# Minibinder mutations against an fbxl-1-like protein

The target is the F-box/LRR-repeat protein fbxl-1-like from Aphidius gifuensis.

Target sequence: MSEKRICVERDQQTSDNGDKDEKKIVSNLLDCDSLAKIFMLLSIPERIDTEKVCTKWKEACELAWYDIKKYKCEPSIGRSYDNRLLTQPYLEKILMRCEYLNISCNITPELANAIVKYCKNLKHLCITNSYHQVTNETALKKLTKLENLESLVLLYSIELSEESIIAISNNCKKLKRLEIPGCVIVPSIPGDSLLSPSVLDELSELQHLEHLDLRAAKNLEDSTIIAIANNCTNLKSLVISGCIAITEKALFALTKLESLQKLDVSVLDISDSFIIKLKGLKELCCVGCEKLTDTGIIQFIKNNPDLEEISVWDVDNITIESVIAADRVTKNRTNEINNITC

Starting binder sequence: MRILKPLVKEDKQGNLKIYFQLDDFLFVLTVPAELVSEEEIPDPHEQAVRLLFDGEYQDEVFNLREGDLILDIEVPLGDRKIPVRVFVKRKHHR

Predicted complex (target, then binder):
Amino acid sequence: MSEKRICVERDQQTSDNGDKDEKKIVSNLLDCDSLAKIFMLLSIPERIDTEKVCTKWKEACELAWYDIKKYKCEPSIGRSYDNRLLTQPYLEKILMRCEYLNISCNITPELANAIVKYCKNLKHLCITNSYHQVTNETALKKLTKLENLESLVLLYSIELSEESIIAISNNCKKLKRLEIPGCVIVPSIPGDSLLSPSVLDELSELQHLEHLDLRAAKNLEDSTIIAIANNCTNLKSLVISGCIAITEKALFALTKLESLQKLDVSVLDISDSFIIKLKGLKELCCVGCEKLTDTGIIQFIKNNPDLEEISVWDVDNITIESVIAADRVTKNRTNEINNITC
Amino acid sequence: MRILKPLVKEDKQGNLKIYFQLDDFLFVLTVPAELVSEEEIPDPHEQAVRLLFDGEYQDEVFNLREGDLILDIEVPLGDRKIPVRVFVKRKHHR
């Protein structure tokens, strides 16, 4: 493999040593299609360096870039990922075609600017923060300018501002999936209390939502559940486990959601009265819901003939009777319950 | 190895129950009520994971196929060790 610059095209060129001439000869033996196949095997930093060799290699790299529709940005073992590579002109060509972007490094305002400027076709964005790190709110607010997003997943985002939630709700109107597990909503002005205890209600403006994950969100209130039930009529999956401020009264509003297939209400204070009203579910997770009994679980299974999975473990009032009765009730079904966790 | 934010509640006796998942293992930690009201207890689930997966209980946890594993462990928090009951279940994928 040549590692030195090969500098001759149609134009006359001054040659300064034999190493450069030797590598020029090697690159002239391969056509652009063959070089593109070789360059598709290279990492993105290596491709960037390869484009600098000569005009023919630059053209071959441009052919290689057109095959990329997905981009994953994560540190490699033994090397730090350099965010400056995402702002270089060569990455502009990749990012314009990218529909799915997964970022496993700390996002900066500069990286956010580049994503917004170049990722015009982006539909899916997943950001995984380093454990215990605070999300860069300036960067996140810039990312909400991606108005065509269909999926936004923010993992390990410990603190989110009210302004960020509002920006998502106002700007990302095409979202079908929003996952912000473990979020804590903090005031926009340090030292103040929250301006609105119901800021998560703004998420109900995302009328196209099919999947919403608010696991262990600190600021989820009854009003938010009611607003989601009224406005997010396409919702298929809802995770609100650990949101202990929610009362059972508000949860009854979820029975309006005719498309709902997955519900996770783990550790919430719910009773048999609630779960027996649920219909159309494929999956229920109600771990640690201490008021539930065998009677309620059996009736829920009867009411949900398409059920595929139920998790009800760490509930003192649930016994082997639920498992036995579930097996008896499901004998005539085409869908077996694949996972019963008691 | 990363744990999503655990679910936290109090049981009927006032004990703190902490629910989390790591891979196909499901965990409940029970922290005694007298310790909960006495001090703030930061992230005992992280210390418990170290003991269970990198410590003396490693073979018991990794060899768990079905059924439940119940352990009484002492979790180091600051200069104290607190008694924690751990319930571990391994999910069955069929």
């Amino acid at each position: 493999m040549s590692e030195k610059r090969i500098c001759v095209e149609r134009d006359q060129q001054t040659s300064d040593n034999g190493d450069k001439d030797e590598k020029k000869i090697v690159s002239n033996l391969l056509d652009c299609d063959s070089l593109a196949k070789i360059f598709m095997l290279l990492s993105i930093p290596e491709r960037i360096d390869t484009e600098k060799v000569c005009t023919k290699w630059k053209e071959a790299c441009e052919l290689a870039w057109y095959d990329i529709k997905k981009y994953k940005c994560e540190p490699s073992i033994g090397r730090s990922y350099d965010n400056r590579l995402l702002t270089q002109p060569y990455l502009e060509k990749i990012l314009m075609r990218c529909e799915y972007l997964n970022i496993s490094c700390n996002i900066t305002p500069e990286l956010a600017n580049a994503i917004v400027k170049y990722c015009k076709n982006l539909k899916h964005l997943c950001i995984t923060n380093s454990y215990h790190q605070v999300t860069n709110e300036t960067a996140l607010k810039k990312l909400t300018k991606l108005e065509n997003l269909e999926s936004l997943v923010l993992l390990y985002s410990i603190e989110l501002s009210e302004e960020s939630i509002i920006a998502i709700s106002n700007n990302c109107k095409k979202l079908k999936r929003l996952e912000i597990p473990g979020c804590v909503i903090v005031p926009s002005i340090p030292g103040d209390s929250l301006l609105s205890p119901s800021v998560l209600d703004e998420l109900s403006e995302l009328q196209h939502l099919e999947h919403l994950d608010l696991r262990a969100a600190k600021n989820l209130e009854d009003s938010t559940i009611i607003a989601i039930a009224n406005n997010c009529t396409n919702l298929k999956s809802l995770v609100i486990s650990g949101c202990i401020a929610i009362t059972e009264k508000a949860l009854f509003a979820l029975t309006k959601l005719e498309s709902l297939q997955k519900l996770d209400v783990s550790v919430l204070d719910i009773s048999d009265s609630f779960i027996i009203k649920l219909k159309g579910l494929k999956e229920l997770c109600c771990v640690g819901c201490e008021k539930l009994t065998d009677t309620g679980i059996i009736q829920f299974i009867k009411n949900n003939p398409d059920l595929e999975e139920i998790s009800v473990w760490d509930v003192d009032n649930i016994t082997i009777e639920s498992v036995i009765a579930a097996d008896r009730v499901t004998k005539n079904r085409t869908n077996e319950i694949n996972n019963i966790t008691c | 190895m990363r744990i999503l934010k655990p679910l936290v509640k109090e049981d009927k006796q006032g004990n703190l129950k902490i629910y989390f998942q790591l891979d196909d293992f499901l965990f409940v930690l029970t922290v005694p009520a007298e310790l909960v009201s006495e001090e703030e207890i930061p992230d005992p689930h992280e210390q418990a994971v170290r003991l269970l997966f990198d410590g003396e209980y490693q073979d018991e946890v990794f060899n768990l196929r079905e059924g439940d594993l119940i352990l009484d462990i002492e979790v180091p928090l600051g200069d104290r060790k607190i008694p924690v009951r751990v319930f571990v279940k391994r999910k069955h994928h069929r």

All structures here are generated by a model, and all effects on binding are predicted from them rather than measured.

## The N-terminal loop, the sheet and the helix

Step 1. Binder Pro6 grazes target Arg215 and Ala216, while binder Tyr19 lies against target Val267, Val287, Gly288 and Asp314, hydrogen bonding to the last. What is Pro6→Gln/Tyr19→Arg likely to do to binding?

Result: Likely diminish it greatly, so the starting design remains the incumbent, the best so far. The variant has no reliable bound arrangement. Losing the well-seated tyrosine ring could be responsible, as could loosening the loop by removing its proline.

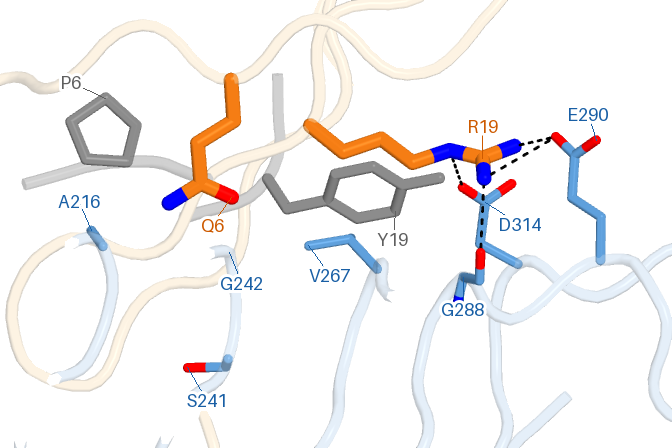
Pro6→Gln/Tyr19→Arg with target Ala216, Val267, Gly288 and Asp314, showing old side chains in gray, new ones in orange and target residues in blue. The close-ups each come from a single predicted structure, whose polar contacts are dashed; the description keeps to bonds found in a majority of the models.

Step 2. Binder Glu34, in a loop, and His45, in the helix, make no lasting contact with the target. How is Glu34→Asp/His45→Met expected to bind relative to the incumbent?

Result: Likely comparably, and the incumbent stays. Neither new residue engages the target, which probably explains the indifference.

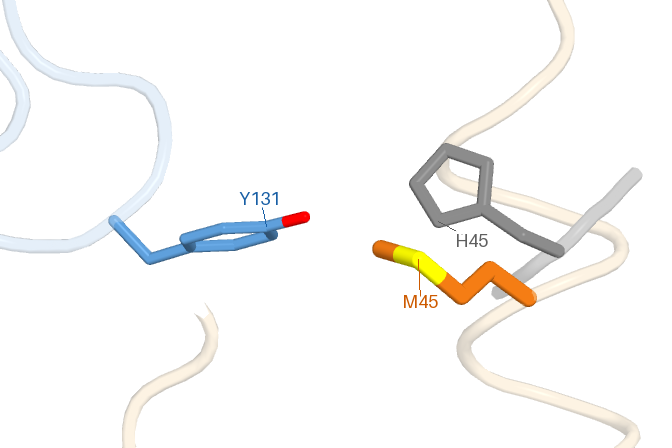
His45→Met with target Tyr131.

Step 3. Binder Lys5, in the N-terminal loop, touches target Gly182 and Ala216, makes a backbone hydrogen bond to target Arg215 and sits near target Lys218. Binder Asp54, in the helix, has no steady partner. Does Lys5→Ile/Asp54→Glu hold onto the target as well as before?

Result: Yes, and it is predicted to hold better, so both mutations carry forward. Ile5 keeps the backbone bond and nestles against target Tyr156, Pro181 and Gly182, while Glu54 stays unengaged. Removing a repulsion between lysines and adding nonpolar packing is a plausible explanation, though neither mutation is tested alone.

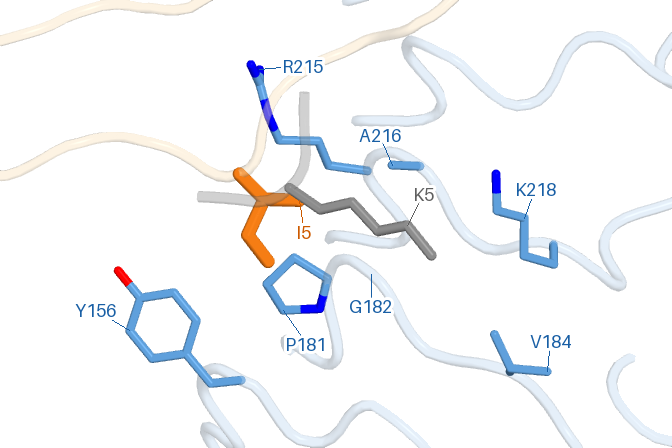
Lys5→Ile with target Tyr156, Pro181, Gly182, Arg215 and Lys218.

Step 4. Binder Ile5 now rests on target Tyr156, Pro181 and Gly182, and binder Pro6 skims target Arg215 and Ala216. Would swapping in Ile5→Met/Pro6→Ile be an upgrade for binding?

Result: No, a large predicted downgrade, and the incumbent stays. The variant cannot be placed on the target with confidence. Both replacements allow more movement, so the loop may lose a shape that suits this surface.

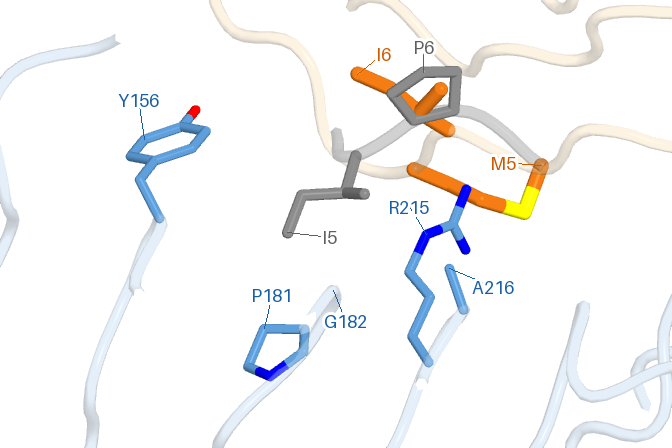
Ile5→Met/Pro6→Ile laid onto the earlier design's pose, with target Tyr156, Pro181, Gly182 and Arg215.

## The sheet facing target Trp313

Step 5. In the binder's third strand, Phe27 only brushes target Trp313, while Val28 presses on target Trp313 and Asp314. What is Phe27→Gly/Val28→Arg likely to do to binding?

Result: Likely enhance it, and this becomes the incumbent. Arg28 lies against target Trp313 and forms a salt bridge with target Asp314. Gly27 remains marginal, and binder Asp68 gains a hydrogen bond to the tryptophan. Arginine seems suited to a ring beside an acid, offering a long stem and a positive tip, but the gain belongs to the pair of mutations.

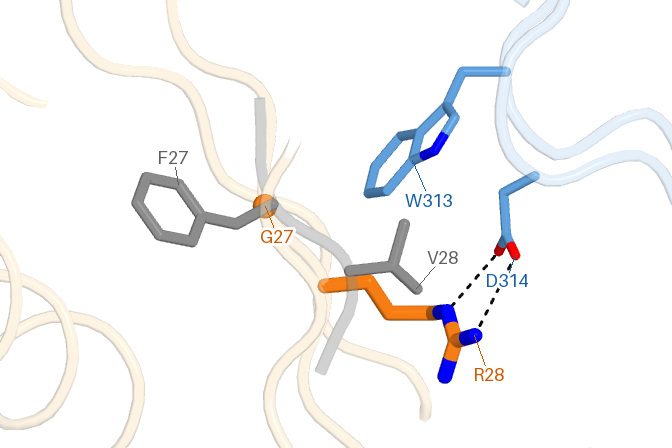
Phe27→Gly/Val28→Arg with target Trp313 and Asp314.

Step 6. Binder Ile5 occupies the patch around target Pro181. Binder Lys89, in the fifth strand, touches target Trp313, Thr341 and Cys342 and bonds to that cysteine's backbone, while binder Lys91 grazes target Glu309 and Thr341. What binding outcome is expected for Ile5→Leu/Lys89→Glu/Lys91→Arg?

Result: Likely severely impaired relative to the incumbent, which stays. No dependable placement emerges, so contacts cannot identify the cause. Reversing the charge at position 89 is one suspect, since this region of the target is acidic, but leucine could also fit less well than isoleucine.

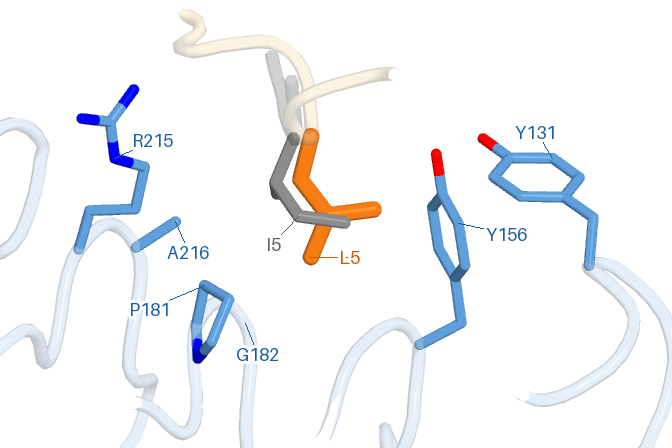
Ile5→Leu with target Tyr156, Pro181, Gly182 and Arg215.

## Around target Arg215 and across the sheet

Step 7. Binder Ile3 hydrogen bonds through its backbone to target Tyr156, and binder Leu7, in the first strand, sits against target Arg215, Ser241 and Val267. Does Ile3→Arg/Leu7→Tyr hold on as well as the incumbent?

Result: No, it is predicted to hold less well and is dropped. Arg3 keeps the backbone bond, Tyr7 additionally reaches target Gly242 and Ser266, and binder Lys91 gains a salt bridge to target Glu309. However, binder Ile5 loses its packing with target Gly182 and its bond to target Arg215, and binder Lys89 loses its bond to target Cys342. The bulky ring may shift the binder in its seat.

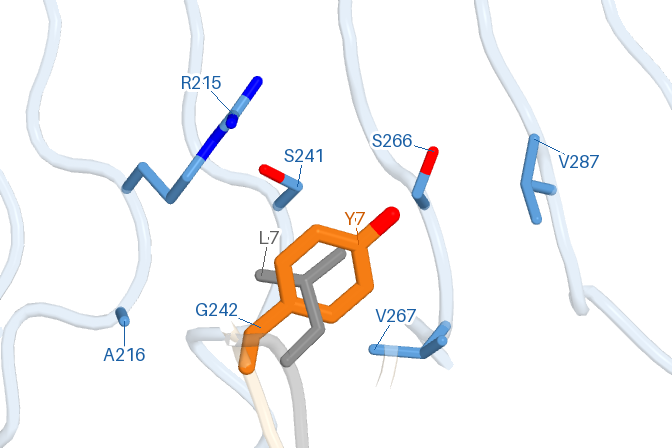
Leu7→Tyr with target Arg215, Ser241, Gly242, Ser266 and Val267.

Step 8. In separate binder loops, Leu4 leans on target Arg215 and Asp68 hydrogen bonds to target Trp313. Would Leu4→Tyr/Asp68→Phe be an upgrade for binding?

Result: No, a predicted downgrade, leaving the incumbent in place. Tyr4 still meets target Arg215, but Phe68 has no stable contact. Binder Glu46 also leaves target Tyr131, and binder Arg94 loses a backbone bond with target Asn338. Phenylalanine's side chain cannot replace aspartate's hydrogen bond, which may account for part of the decline.

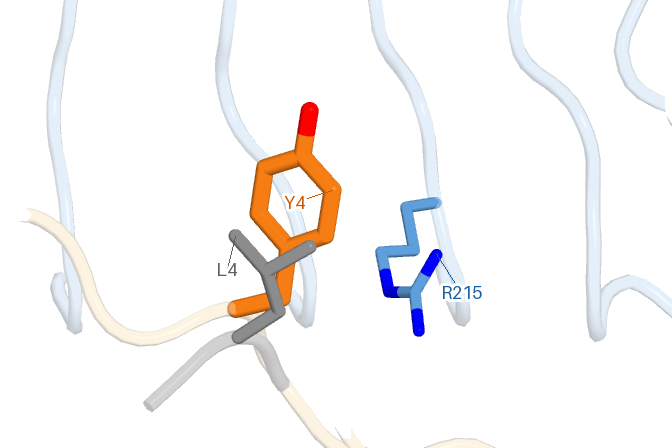
Leu4→Tyr with target Arg215.

Step 9. Binder Leu7 contacts target Arg215, Ser241 and Val267. Binder Lys9 touches that valine and bonds to the backbone of target Gly288, while binder Lys89 spans target Trp313, Thr341 and Cys342. What is Leu7→His/Lys9→Ile/Lys89→Tyr likely to do to binding?

Result: Likely diminish it sharply, and the incumbent stays. The bound arrangement is too uncertain to interpret. Removing two lysines that donate hydrogen bonds may hurt, as may a ring at position 7.

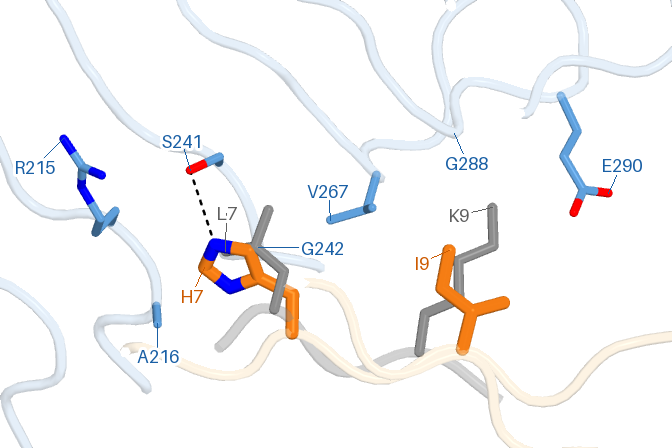
Leu7→His/Lys9→Ile with target Arg215, Ser241, Val267, Gly288 and Glu290.

## Beside target Trp313 and Asp314

Step 10. Binder Lys17, in the second strand, just reaches target Asp314, and binder Asp68 bonds to target Trp313. How is Lys17→Tyr/Asp68→Ile expected to compare with the incumbent?

Result: Binding is likely impaired, so neither mutation is kept. Tyr17 finds no steady partner, Ile68 merely grazes target Trp313, and binder Phe87 loses its packing on that ring. As in step 8, a nonpolar residue at position 68 forfeits a hydrogen bond. Removing a positive charge near the target's aspartate may add to the cost.

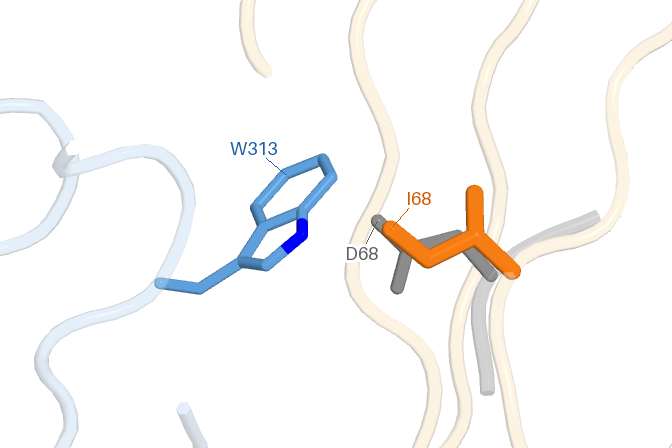
Asp68→Ile with target Trp313.

Step 11. Binder Arg28 lies on target Trp313 and pairs with target Asp314, while binder Asp68 bonds to the same tryptophan. Does Arg28→Trp/Asp68→Trp hold on as well as before?

Result: No, its predicted hold is far weaker, and the incumbent stays. No trustworthy complex emerges. Two large rings probably crowd the site while removing the salt bridge and the aspartate's hydrogen bond.

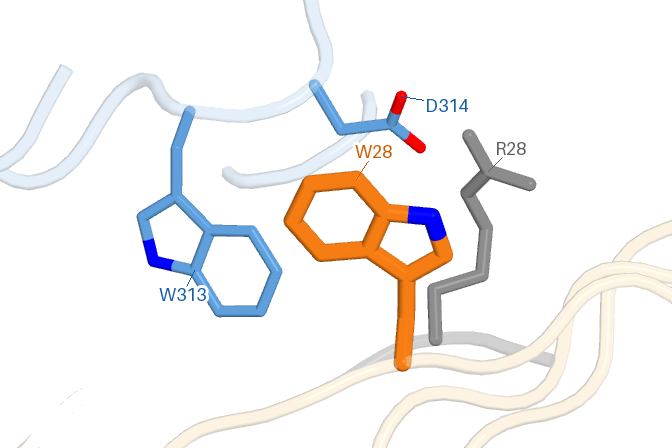
Arg28→Trp with target Trp313 and Asp314.

## The edge near target Thr128 and Tyr131

Step 12. Binder Arg2 hydrogen bonds to target Thr128, and binder Gly27 lightly touches target Trp313. Would swapping in Arg2→Glu/Gly27→Thr be an upgrade?

Result: No, a large downgrade in predicted binding, and it is discarded. Glu2 has no lasting contact and Thr27 stays marginal. Binder Ile5, Asp43 and Val49 gain contacts with target Arg215, Lys218 and Tyr131, respectively, while binder Leu4, Ile5 and Glu46 lose theirs with target Arg215, Gly182 and Tyr131. This suggests a shifted binder, which either the charge reversal or the strand mutation could cause.

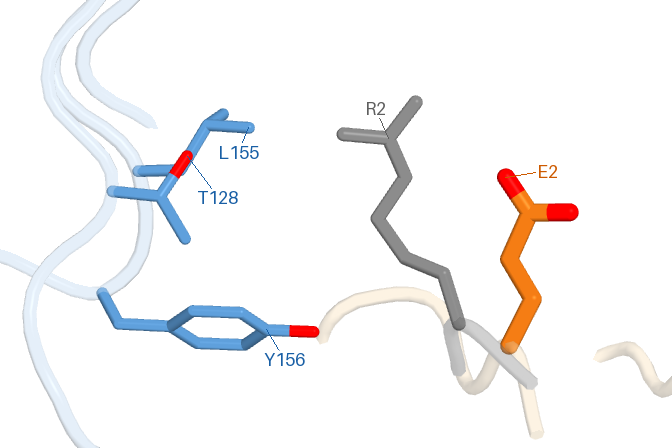
Arg2→Glu with target Thr128, Leu155 and Tyr156.

Step 13. Binder Arg2 bonds to target Thr128, and binder Glu46, in the helix, rests on target Tyr131. What is Arg2→Ile/Glu46→Val likely to do to binding?

Result: Likely nothing, so the incumbent stays. Ile2 only brushes target Tyr156, and Val46 preserves the packing on target Tyr131. The arginine's bond appears dispensable here, so its loss alone probably does not explain step 12.

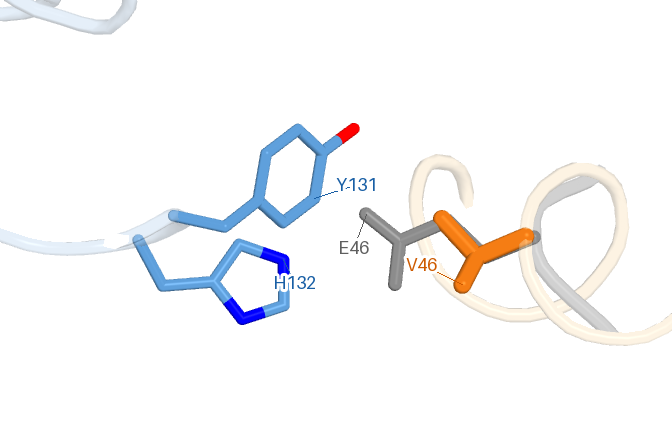
Glu46→Val with target Tyr131 and His132.

## The strands and their flanking contacts

Step 14. Binder Leu4 leans on target Arg215, and binder Phe87, in the fifth strand, on target Trp313. What binding outcome is expected for Leu4→Pro/Phe87→Lys?

Result: Likely improved, making this the incumbent. Lys87 keeps the contact with target Trp313 and adds a salt bridge to target Asp314, while Pro4 has no steady partner. Binder Arg2 and Leu7 gain packing with target Tyr156 and Gly242, respectively, and binder Lys89 loses its bond to target Cys342. The chemistry echoes step 5, although proline may also help by stiffening the loop.

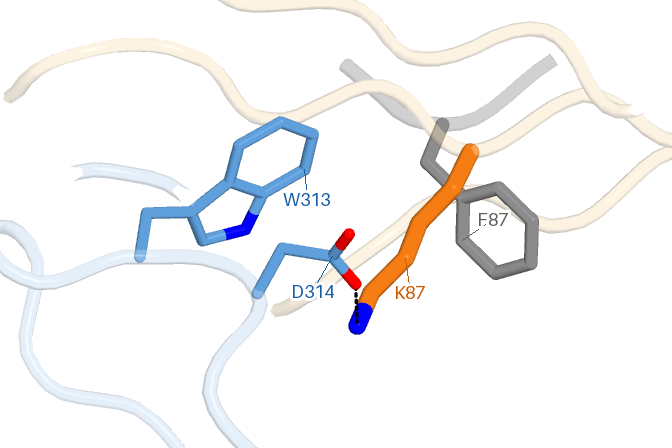
Phe87→Lys with target Trp313 and Asp314.

Step 15. Binder Leu7 now touches target Arg215, Ser241, Gly242 and Val267, while Asp43 and Pro44 in the binder's helix have no regular contacts. Does Leu7→Thr/Asp43→Asn/Pro44→Phe hold on as well as before?

Result: Yes, and better by prediction, so all three carry forward. Thr7 retains those contacts except target Val267, and Asn43 and Phe44 remain unengaged. Binder Lys9 gains a salt bridge to target Glu290, and binder Arg2 gains a bond to target Thr128 and packing with target Leu155, though binder Ile5 loses its backbone bond to target Arg215. A smaller residue at position 7 may let the strand settle differently, but indirect effects from the helix cannot be excluded.

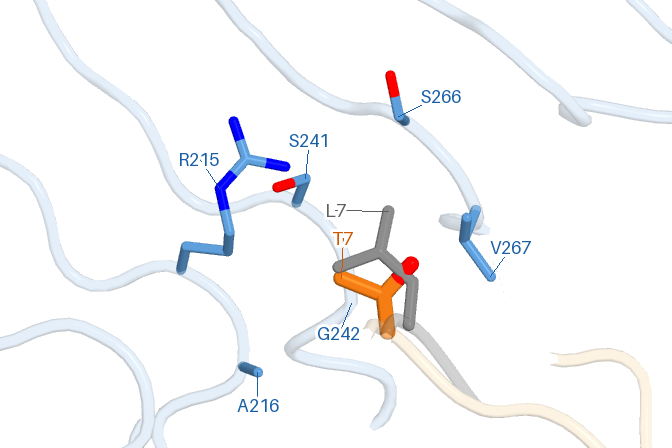
Leu7→Thr with target Arg215, Ser241, Gly242 and Val267.

Step 16. Binder Glu38, in the helix, forms a salt bridge with target Lys218, and binder Lys89 lies along target Trp313, Thr341 and Cys342. Would Glu38→Pro/Lys89→Leu be an upgrade for binding?

Result: No, the prediction is more of a wash, and the incumbent stays. Pro38 gives up the salt bridge, while Leu89 still meets target Trp313 and Thr341. That bridge may contribute little, and an aliphatic side chain may suffice at position 89.

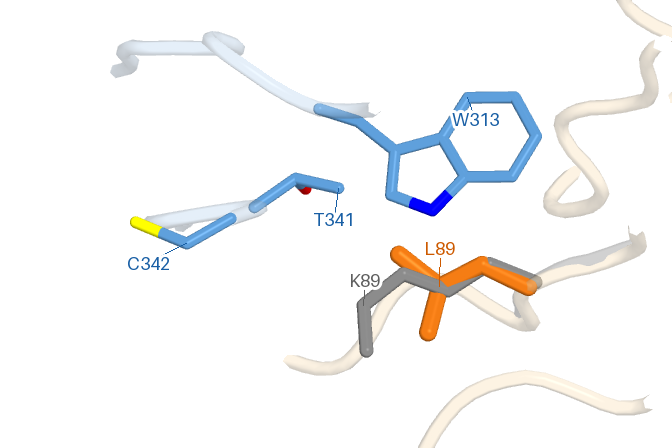
Lys89→Leu with target Trp313, Thr341 and Cys342.

## The whole interface

The best design comes from step 15. It carries Leu4→Pro/Lys5→Ile/Leu7→Thr/Phe27→Gly/Val28→Arg/Asp43→Asn/Pro44→Phe/Asp54→Glu/Phe87→Lys, has a confidently modelled interface and is predicted to bind far better than the start.

Final binder sequence: MRIPIPTVKEDKQGNLKIYFQLDDFLGRLTVPAELVSEEEIPNFHEQAVRLLFEGEYQDEVFNLREGDLILDIEVPLGDRKIPVRVKVKRKHHR

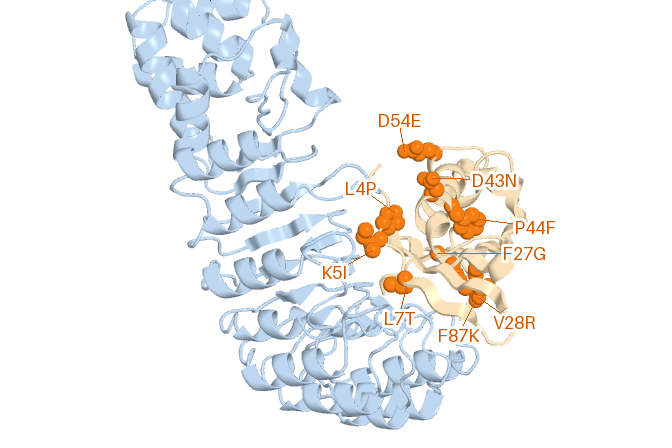
The final complex, with the target pale blue, the binder pale orange and side chains that differ from the start as orange spheres.

What does this target want from a binder? Since every step combines mutations, preferences at single positions are inferences.

Around target Trp313 and Asp314, the predictions favor long, positive side chains at binder positions 28 and 87, which can lie on the ring and pair with the acid. They also favor a hydrogen-bond acceptor such as binder Asp68, and lysine or leucine at position 89. Nearby, they support keeping binder Tyr19 against target Val267 and Val287, and binder Lys9 within reach of target Glu290.

Toward the binder's N-terminus, they favor isoleucine at position 5 against target Tyr156 and Pro181, flanked by prolines, and a compact residue such as threonine at position 7.

The designs predicted to bind less well suggest what to avoid: rings at position 7, nonpolar residues at 68, tryptophan at 28, glutamate at 2 or 89, and a positive charge at 5 beside target Lys218.